Q: What surface of the target does the binder cover?

A: The target is a putative cysteine protease, and the binder, a nanobody, covers a patch made largely of loops, mixing aromatic and polar side chains. The structures and binding effects discussed here are all computed from models, not measured.

Q: These are the sequences, each numbered sequentially, with no antibody numbering scheme.

Target: MVNLPVPYLSQNDNQNNPSGSCNVTSMAMVCKFLHPSRNFGKTNKSEQLEDFIYRDFLNRGLSRHNPHDMDEWFKLNKVASVFDGSATLEDIKAHLDRGYPVIIHGYFTAFGHIVVVTGYDETGLIINDPYGEYPYKNWNTGEGVHYSYDLINRTCNIDGIWAHFPFIED

Starting binder: EVQLQESGGGLVQAGGSLRLSCAASGSNFSIMVFGWYRQAPGKQREVVAVIDGRGNTDYVDSVKGRFTISRDNAKNTVYLQMNSLKPEDTAVYYCNVNSPPPRFINEWGKGTLVTVSS

Edits are always to the binder, and the template is the best design so far. The first round changes Gly53 to Arg in CDR2 and Pro101 to Asp in CDR3. Gly53 grazes target Phe111, while Pro101 rests on target Trp162 and hydrogen-bonds through its backbone to Tyr107. Would this variant bind less well?

A: Yes, less well, the predictions say. No reliable pose emerges. Charges beside aromatic rings may be costly, but neither edit can be singled out.

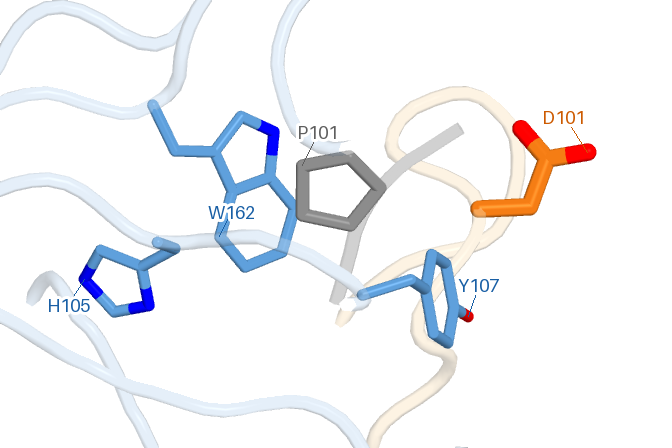
Pro101 to Asp, laid onto the template's pose near target His105, Tyr107 and Trp162, with the old side chain gray, the new one orange and target residues blue. Only one of the repeated predictions is pictured each time, with dashes for its possible hydrogen bonds; only those that persist from model to model count as bonds in the text.

Q: Is Gly53 to Pro, at that faint contact with target Phe111, likely to make the binder stickier?

A: No, predicted binding is about the same. Proline does pack on Phe111, but apparently adds little.

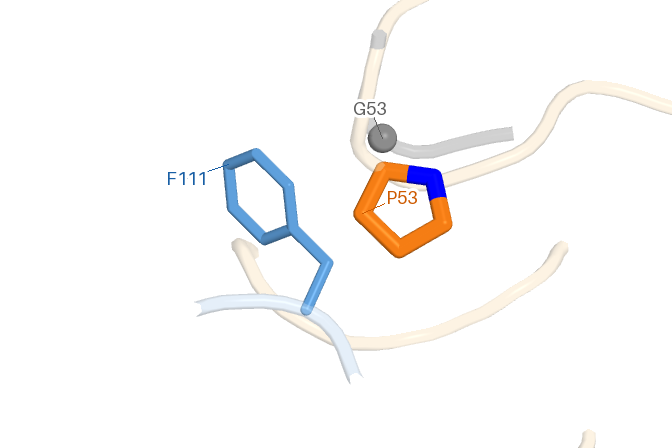
Gly53 to Pro beside target Phe111.

Q: In CDR3, Ser99 brushes target Tyr107 and Trp162, and Pro101 contacts both. With Ser99 to Gly and Pro101 to Met, does the binder hold on more tightly?

A: In the model, yes, and this becomes the template. Met101 keeps the backbone bond and packs on target Tyr107 and Ile158, while Gly99 only skims Trp162. A flexible, nonpolar chain plausibly suits this hydrophobic patch, though the credit cannot be divided between the edits.

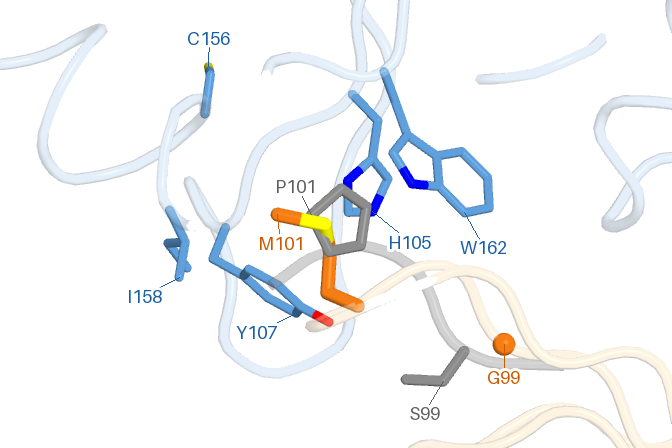
Pro101 to Met and Ser99 to Gly near target His105, Tyr107, Ile158 and Trp162.

Q: Asn56, in CDR2, lies against target Asn17. Would Asn56 to Asp weaken binding?

A: No, it is predicted to bind far better, and the edit is kept. Asp56 hydrogen-bonds to target Ser19, and a carboxylate is probably a better acceptor there than an amide. Elsewhere, binder Val47 gains contact with target Leu58, and binder Met101 with target His105 and Gly106, while binder Pro100 leaves target Trp162.

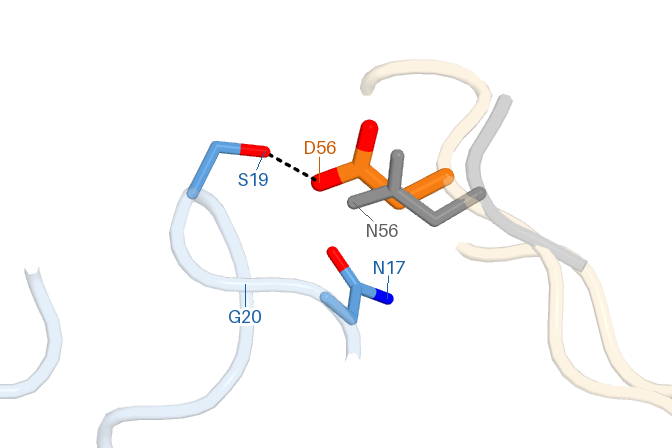
Asn56 to Asp near target Asn17, Ser19 and Gly20.

Q: Asp56 bonds to target Ser19, and Gly53 just reaches Phe111. Are Asp56 to Glu and Gly53 to Pro likely to make the binder stickier?

A: No, less sticky by prediction. Glu56 still bonds to Ser19, and Pro53 packs on Phe111. Since that proline was neutral on an earlier template, the longer acid is the likelier cause.

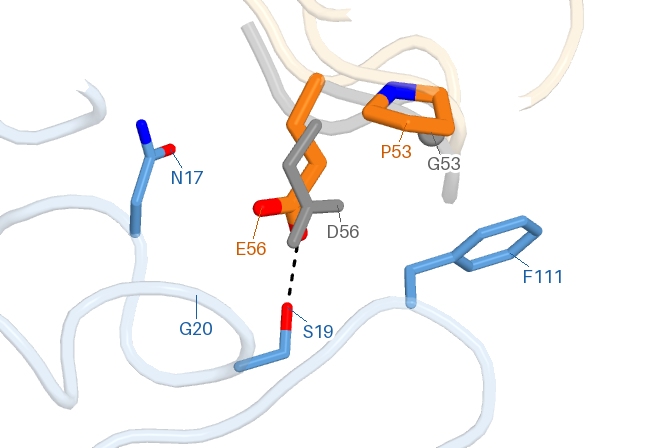
Asp56 to Glu and Gly53 to Pro near target Asn17, Ser19 and Phe111.

Q: Arg103, in CDR3, hardly meets target Trp162. Does Arg103 to Thr tighten the hold?

A: Seemingly not; the modelled grip loosens greatly. Threonine is just as marginal at Trp162, so local contacts do not explain it. Binder Asp58 does lose a bond to target Asn17, and binder Phe104 its contact with target Asn66.

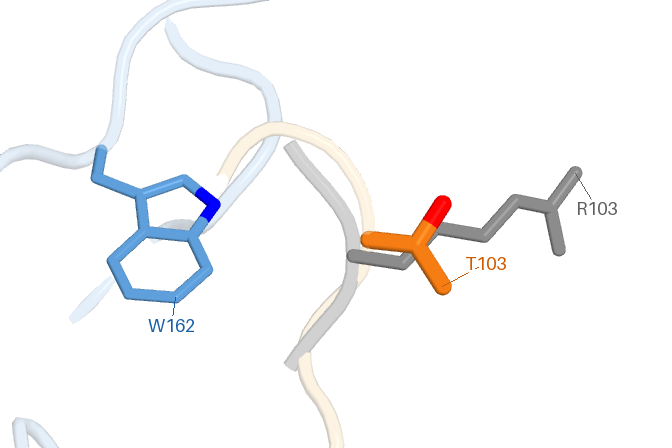
Arg103 to Thr beside target Trp162.

Q: Its neighbor Phe104 sits against target Asn66, Pro67, His68 and Trp162. Would Phe104 to Val bind less well?

A: Yes, far less well in the predictions. Valine touches target His68, Phe83 and Trp162 but gives up Asn66 and Pro67. Binder Asn106 gains a bond to Asn66, while binder Asp58 loses its bond to Asn17. A small branched side chain probably cannot cover what the ring does.

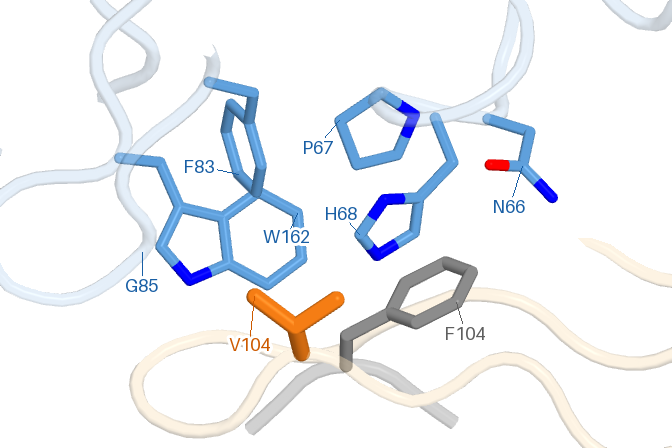
Phe104 to Val among target Asn66, Pro67, His68, Phe83 and Trp162.

Q: Thr57, in CDR2, grazes target Asn17 and Tyr54, and Arg103 grazes Trp162. Are Thr57 to Val and Arg103 to Ile likely to add stickiness?

A: No, the variant is expected to be much less sticky. Val57 has no lasting contact, Ile103 stays peripheral, and binder Asp58 again loses target Asn17. Either edit could be responsible, though both replacements of Arg103 are branched near the backbone and might distort CDR3.

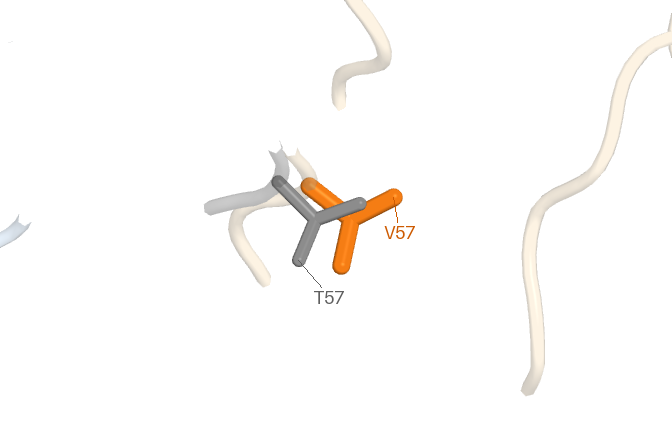
Thr57 to Val, with no target residue close enough to draw.

Q: Does Asp56 to Pro, at the hydrogen bond to target Ser19, give a tighter hold?

A: Seemingly not; the computed grip is far looser. Proline only brushes target Asn17, and its side chain cannot bond to Ser19, a likely reason. Binder Asp58 loses target Asn17 and binder Pro102 loses target Asp159, though binder Pro100 gains Tyr107.

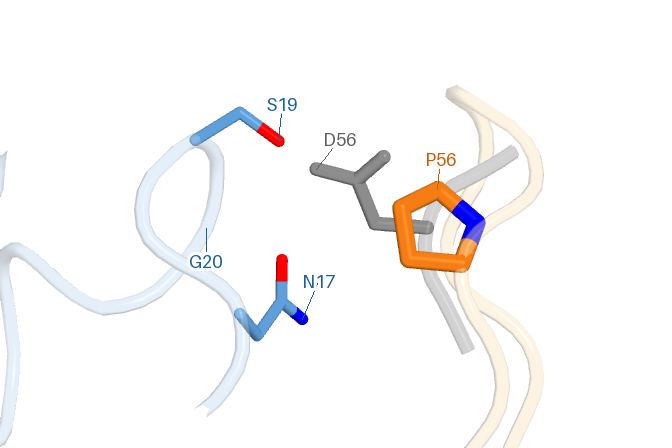
Asp56 to Pro near target Asn17, Ser19 and Gly20.

Q: Asn98, in CDR3, rests on target Asn66. Would Asn98 to Leu bind less well?

A: No, it is predicted to bind better, and it joins the template. Leucine packs on target His65 as well as Asn66. Even polar residues offer surfaces to pack against, and leucine seems to cover these well.

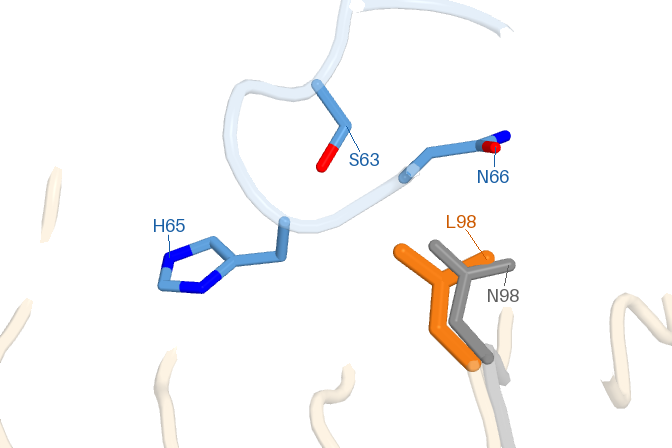
Asn98 to Leu near target Ser63, His65 and Asn66.

Q: Pro102, in CDR3, packs on target Ile158 and Asp159, and its backbone bonds to Trp162. Is Pro102 to Thr likely to be stickier?

A: No, far less sticky in the model. Threonine retains only Ile158, and the backbone bond to Trp162 passes to binder Met101. Proline's rigid ring may hold the loop in register.

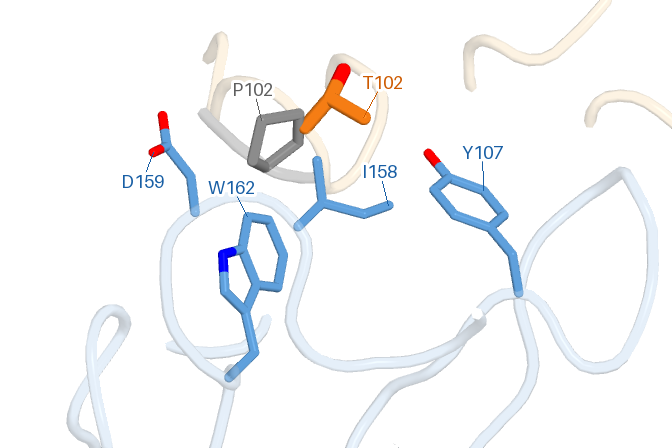
Pro102 to Thr near target Tyr107, Ile158, Asp159 and Trp162.

Q: Ile31, in CDR1, packs on target Phe111. Met101 lies against target His105, Gly106, Tyr107 and Trp162. Do Ile31 to Trp and Met101 to Gly tighten the grip?

A: Seemingly not; the predicted grip is far weaker, with no dependable pose. Glycine removes a well-packed side chain and tryptophan may crowd Phe111, but their effects cannot be separated.

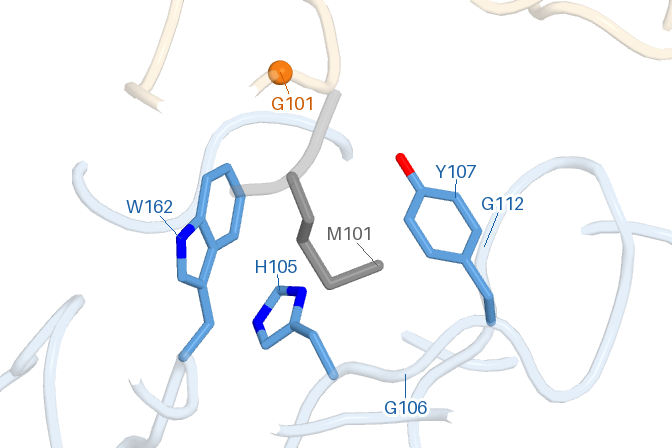
Met101 to Gly, laid onto the template's pose near target His105, Gly106, Tyr107 and Trp162.

Q: Leu98 covers target His65 and Asn66, and Pro102 meets Ile158, Asp159 and Trp162. Would Leu98 to Thr with Pro102 to Thr bind less well?

A: Yes, much less well, as modelled. Thr98 keeps only Asn66, and Thr102 just skims Asp159. Binder Thr57 and Asp58 lose their bonds to target Asn17, and binder Phe104 leaves Asn66. Pro102 to Thr is very costly alone, so the share of Thr98 is unclear.

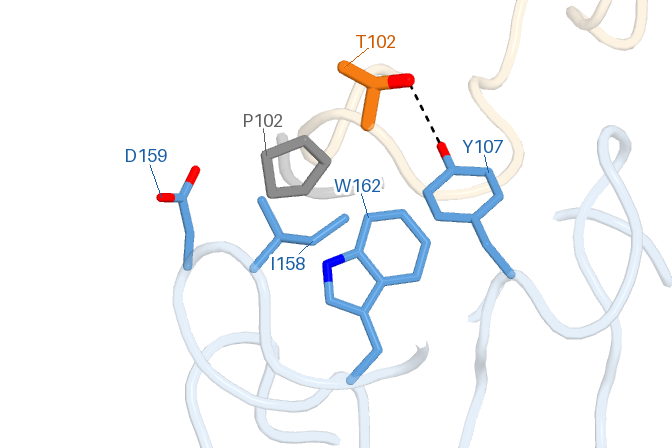
Pro102 to Thr near target Tyr107, Ile158, Asp159 and Trp162.

Q: Arg54, in CDR2, lies on target Phe111, and Asn106, in CDR3, brushes target Asn66. Are Arg54 to Tyr and Asn106 to Tyr likely to increase stickiness?

A: No, predicted binding falls sharply, and the model finds no convincing pose. Either ring might be hard to accommodate, but there are no contacts to judge by.

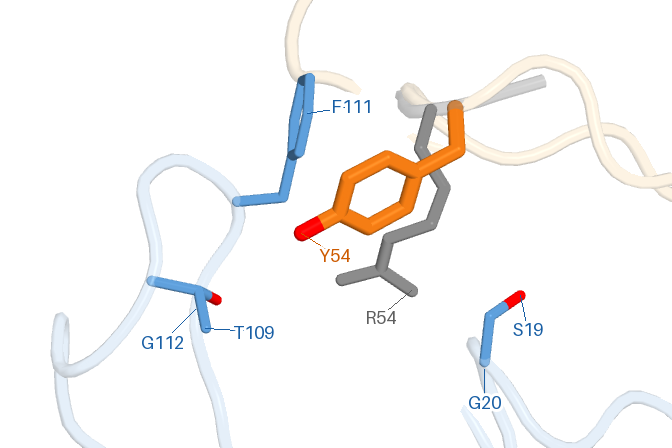
Arg54 to Tyr near target Ser19, Thr109 and Phe111.

Q: Does Leu98 to Ala, over target His65 and Asn66, hold on more tightly?

A: Seemingly not; the modelled hold is far looser. Alanine makes no sustained contact, and binder Thr57 loses its backbone bond to target Asn17. This position appears to need enough length to reach the surface.

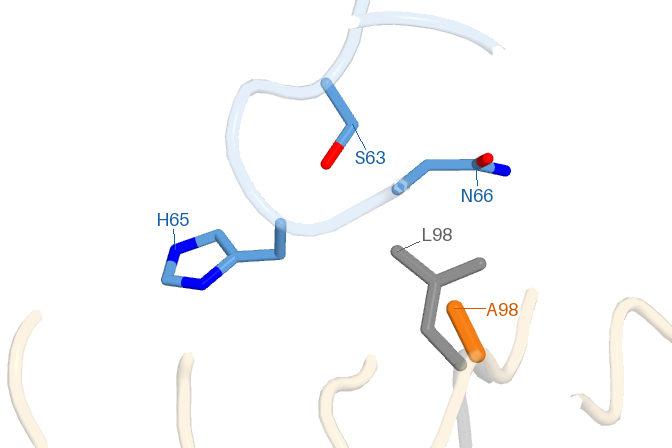
Leu98 to Ala near target Ser63, His65 and Asn66.

Q: Asp58, in CDR2, hydrogen-bonds to target Asn17 and Tyr54 and forms a salt bridge with Arg64. Would Asp58 to Lys bind less well?

A: Yes, far less well by prediction, with no trustworthy pose. Lysine would put a positive charge beside Arg64, presumably turning attraction into repulsion.

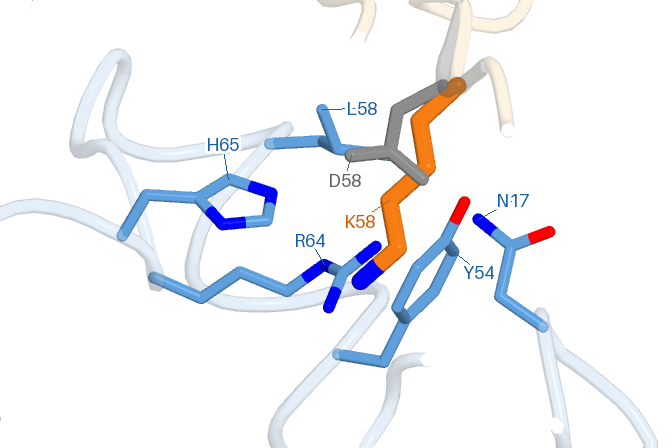
Asp58 to Lys, laid onto the template's pose near target Asn17, Tyr54 and Arg64.

Q: Ile31 rests on target Phe111, and Pro102 on Ile158 and Asp159. Are Ile31 to Leu and Pro102 to Lys likely to make the binder stickier?

A: No, it is computed to be far less sticky. Leu31 still packs on Phe111, but Lys102 only grazes Asp159. Binder Val47 gains a backbone bond to target Gly61, while binder Thr57 and Asp58 lose target Asn17, and binder Phe104 loses Asn66. Losing the proline is the likelier cause, though this round does not isolate it.

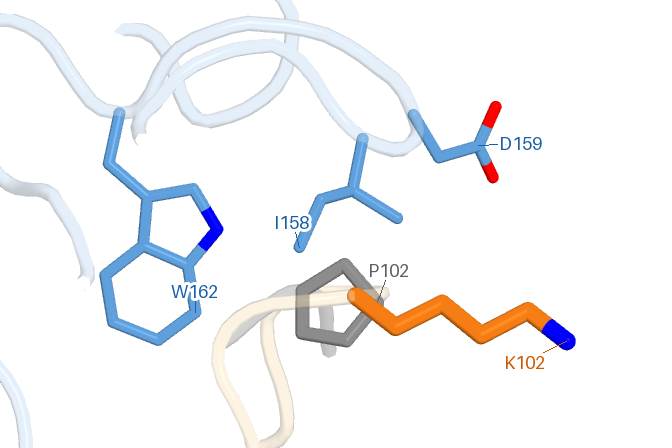
Pro102 to Lys near target Ile158, Asp159 and Trp162.

Q: Which design comes out best?

A: The one carrying Asn56 to Asp, Asn98 to Leu, Ser99 to Gly and Pro101 to Met. It is predicted to bind far better than the start, with a confidently modelled interface.

Final binder: EVQLQESGGGLVQAGGSLRLSCAASGSNFSIMVFGWYRQAPGKQREVVAVIDGRGDTDYVDSVKGRFTISRDNAKNTVYLQMNSLKPEDTAVYYCNVLGPMPRFINEWGKGTLVTVSS

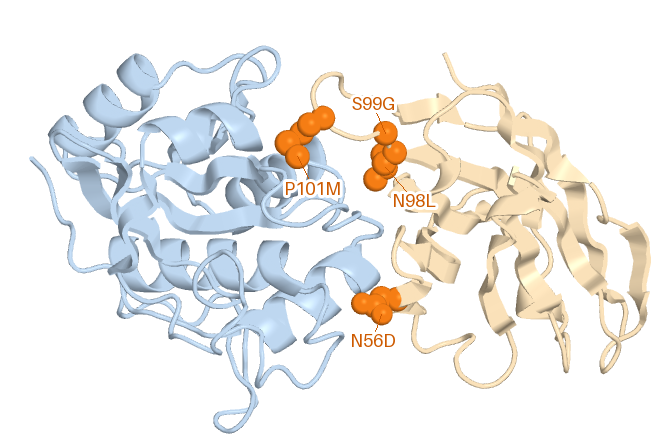
The final complex, with the target pale blue, the binder pale orange and side chains that differ from the start as orange spheres.

Q: What does this target want from a binder?

A: The predictions favor short acids in CDR2: Asp56 for target Ser19, and Asp58 for target Asn17, Tyr54 and Arg64. In CDR3 they favor nonpolar packing, with Leu98 on target His65 and Asn66, and Met101, Pro102 and Phe104 around target Trp162, although methionine is only tested alongside Gly99. Binder Ile31 and Arg54 cover target Phe111, but neither is tested alone.

They disfavor reversing the charge at binder position 58, placing proline or probably glutamate at 56, shrinking 98 or 104, and replacing Pro102. They also favor keeping Arg103, despite how little of the target it touches.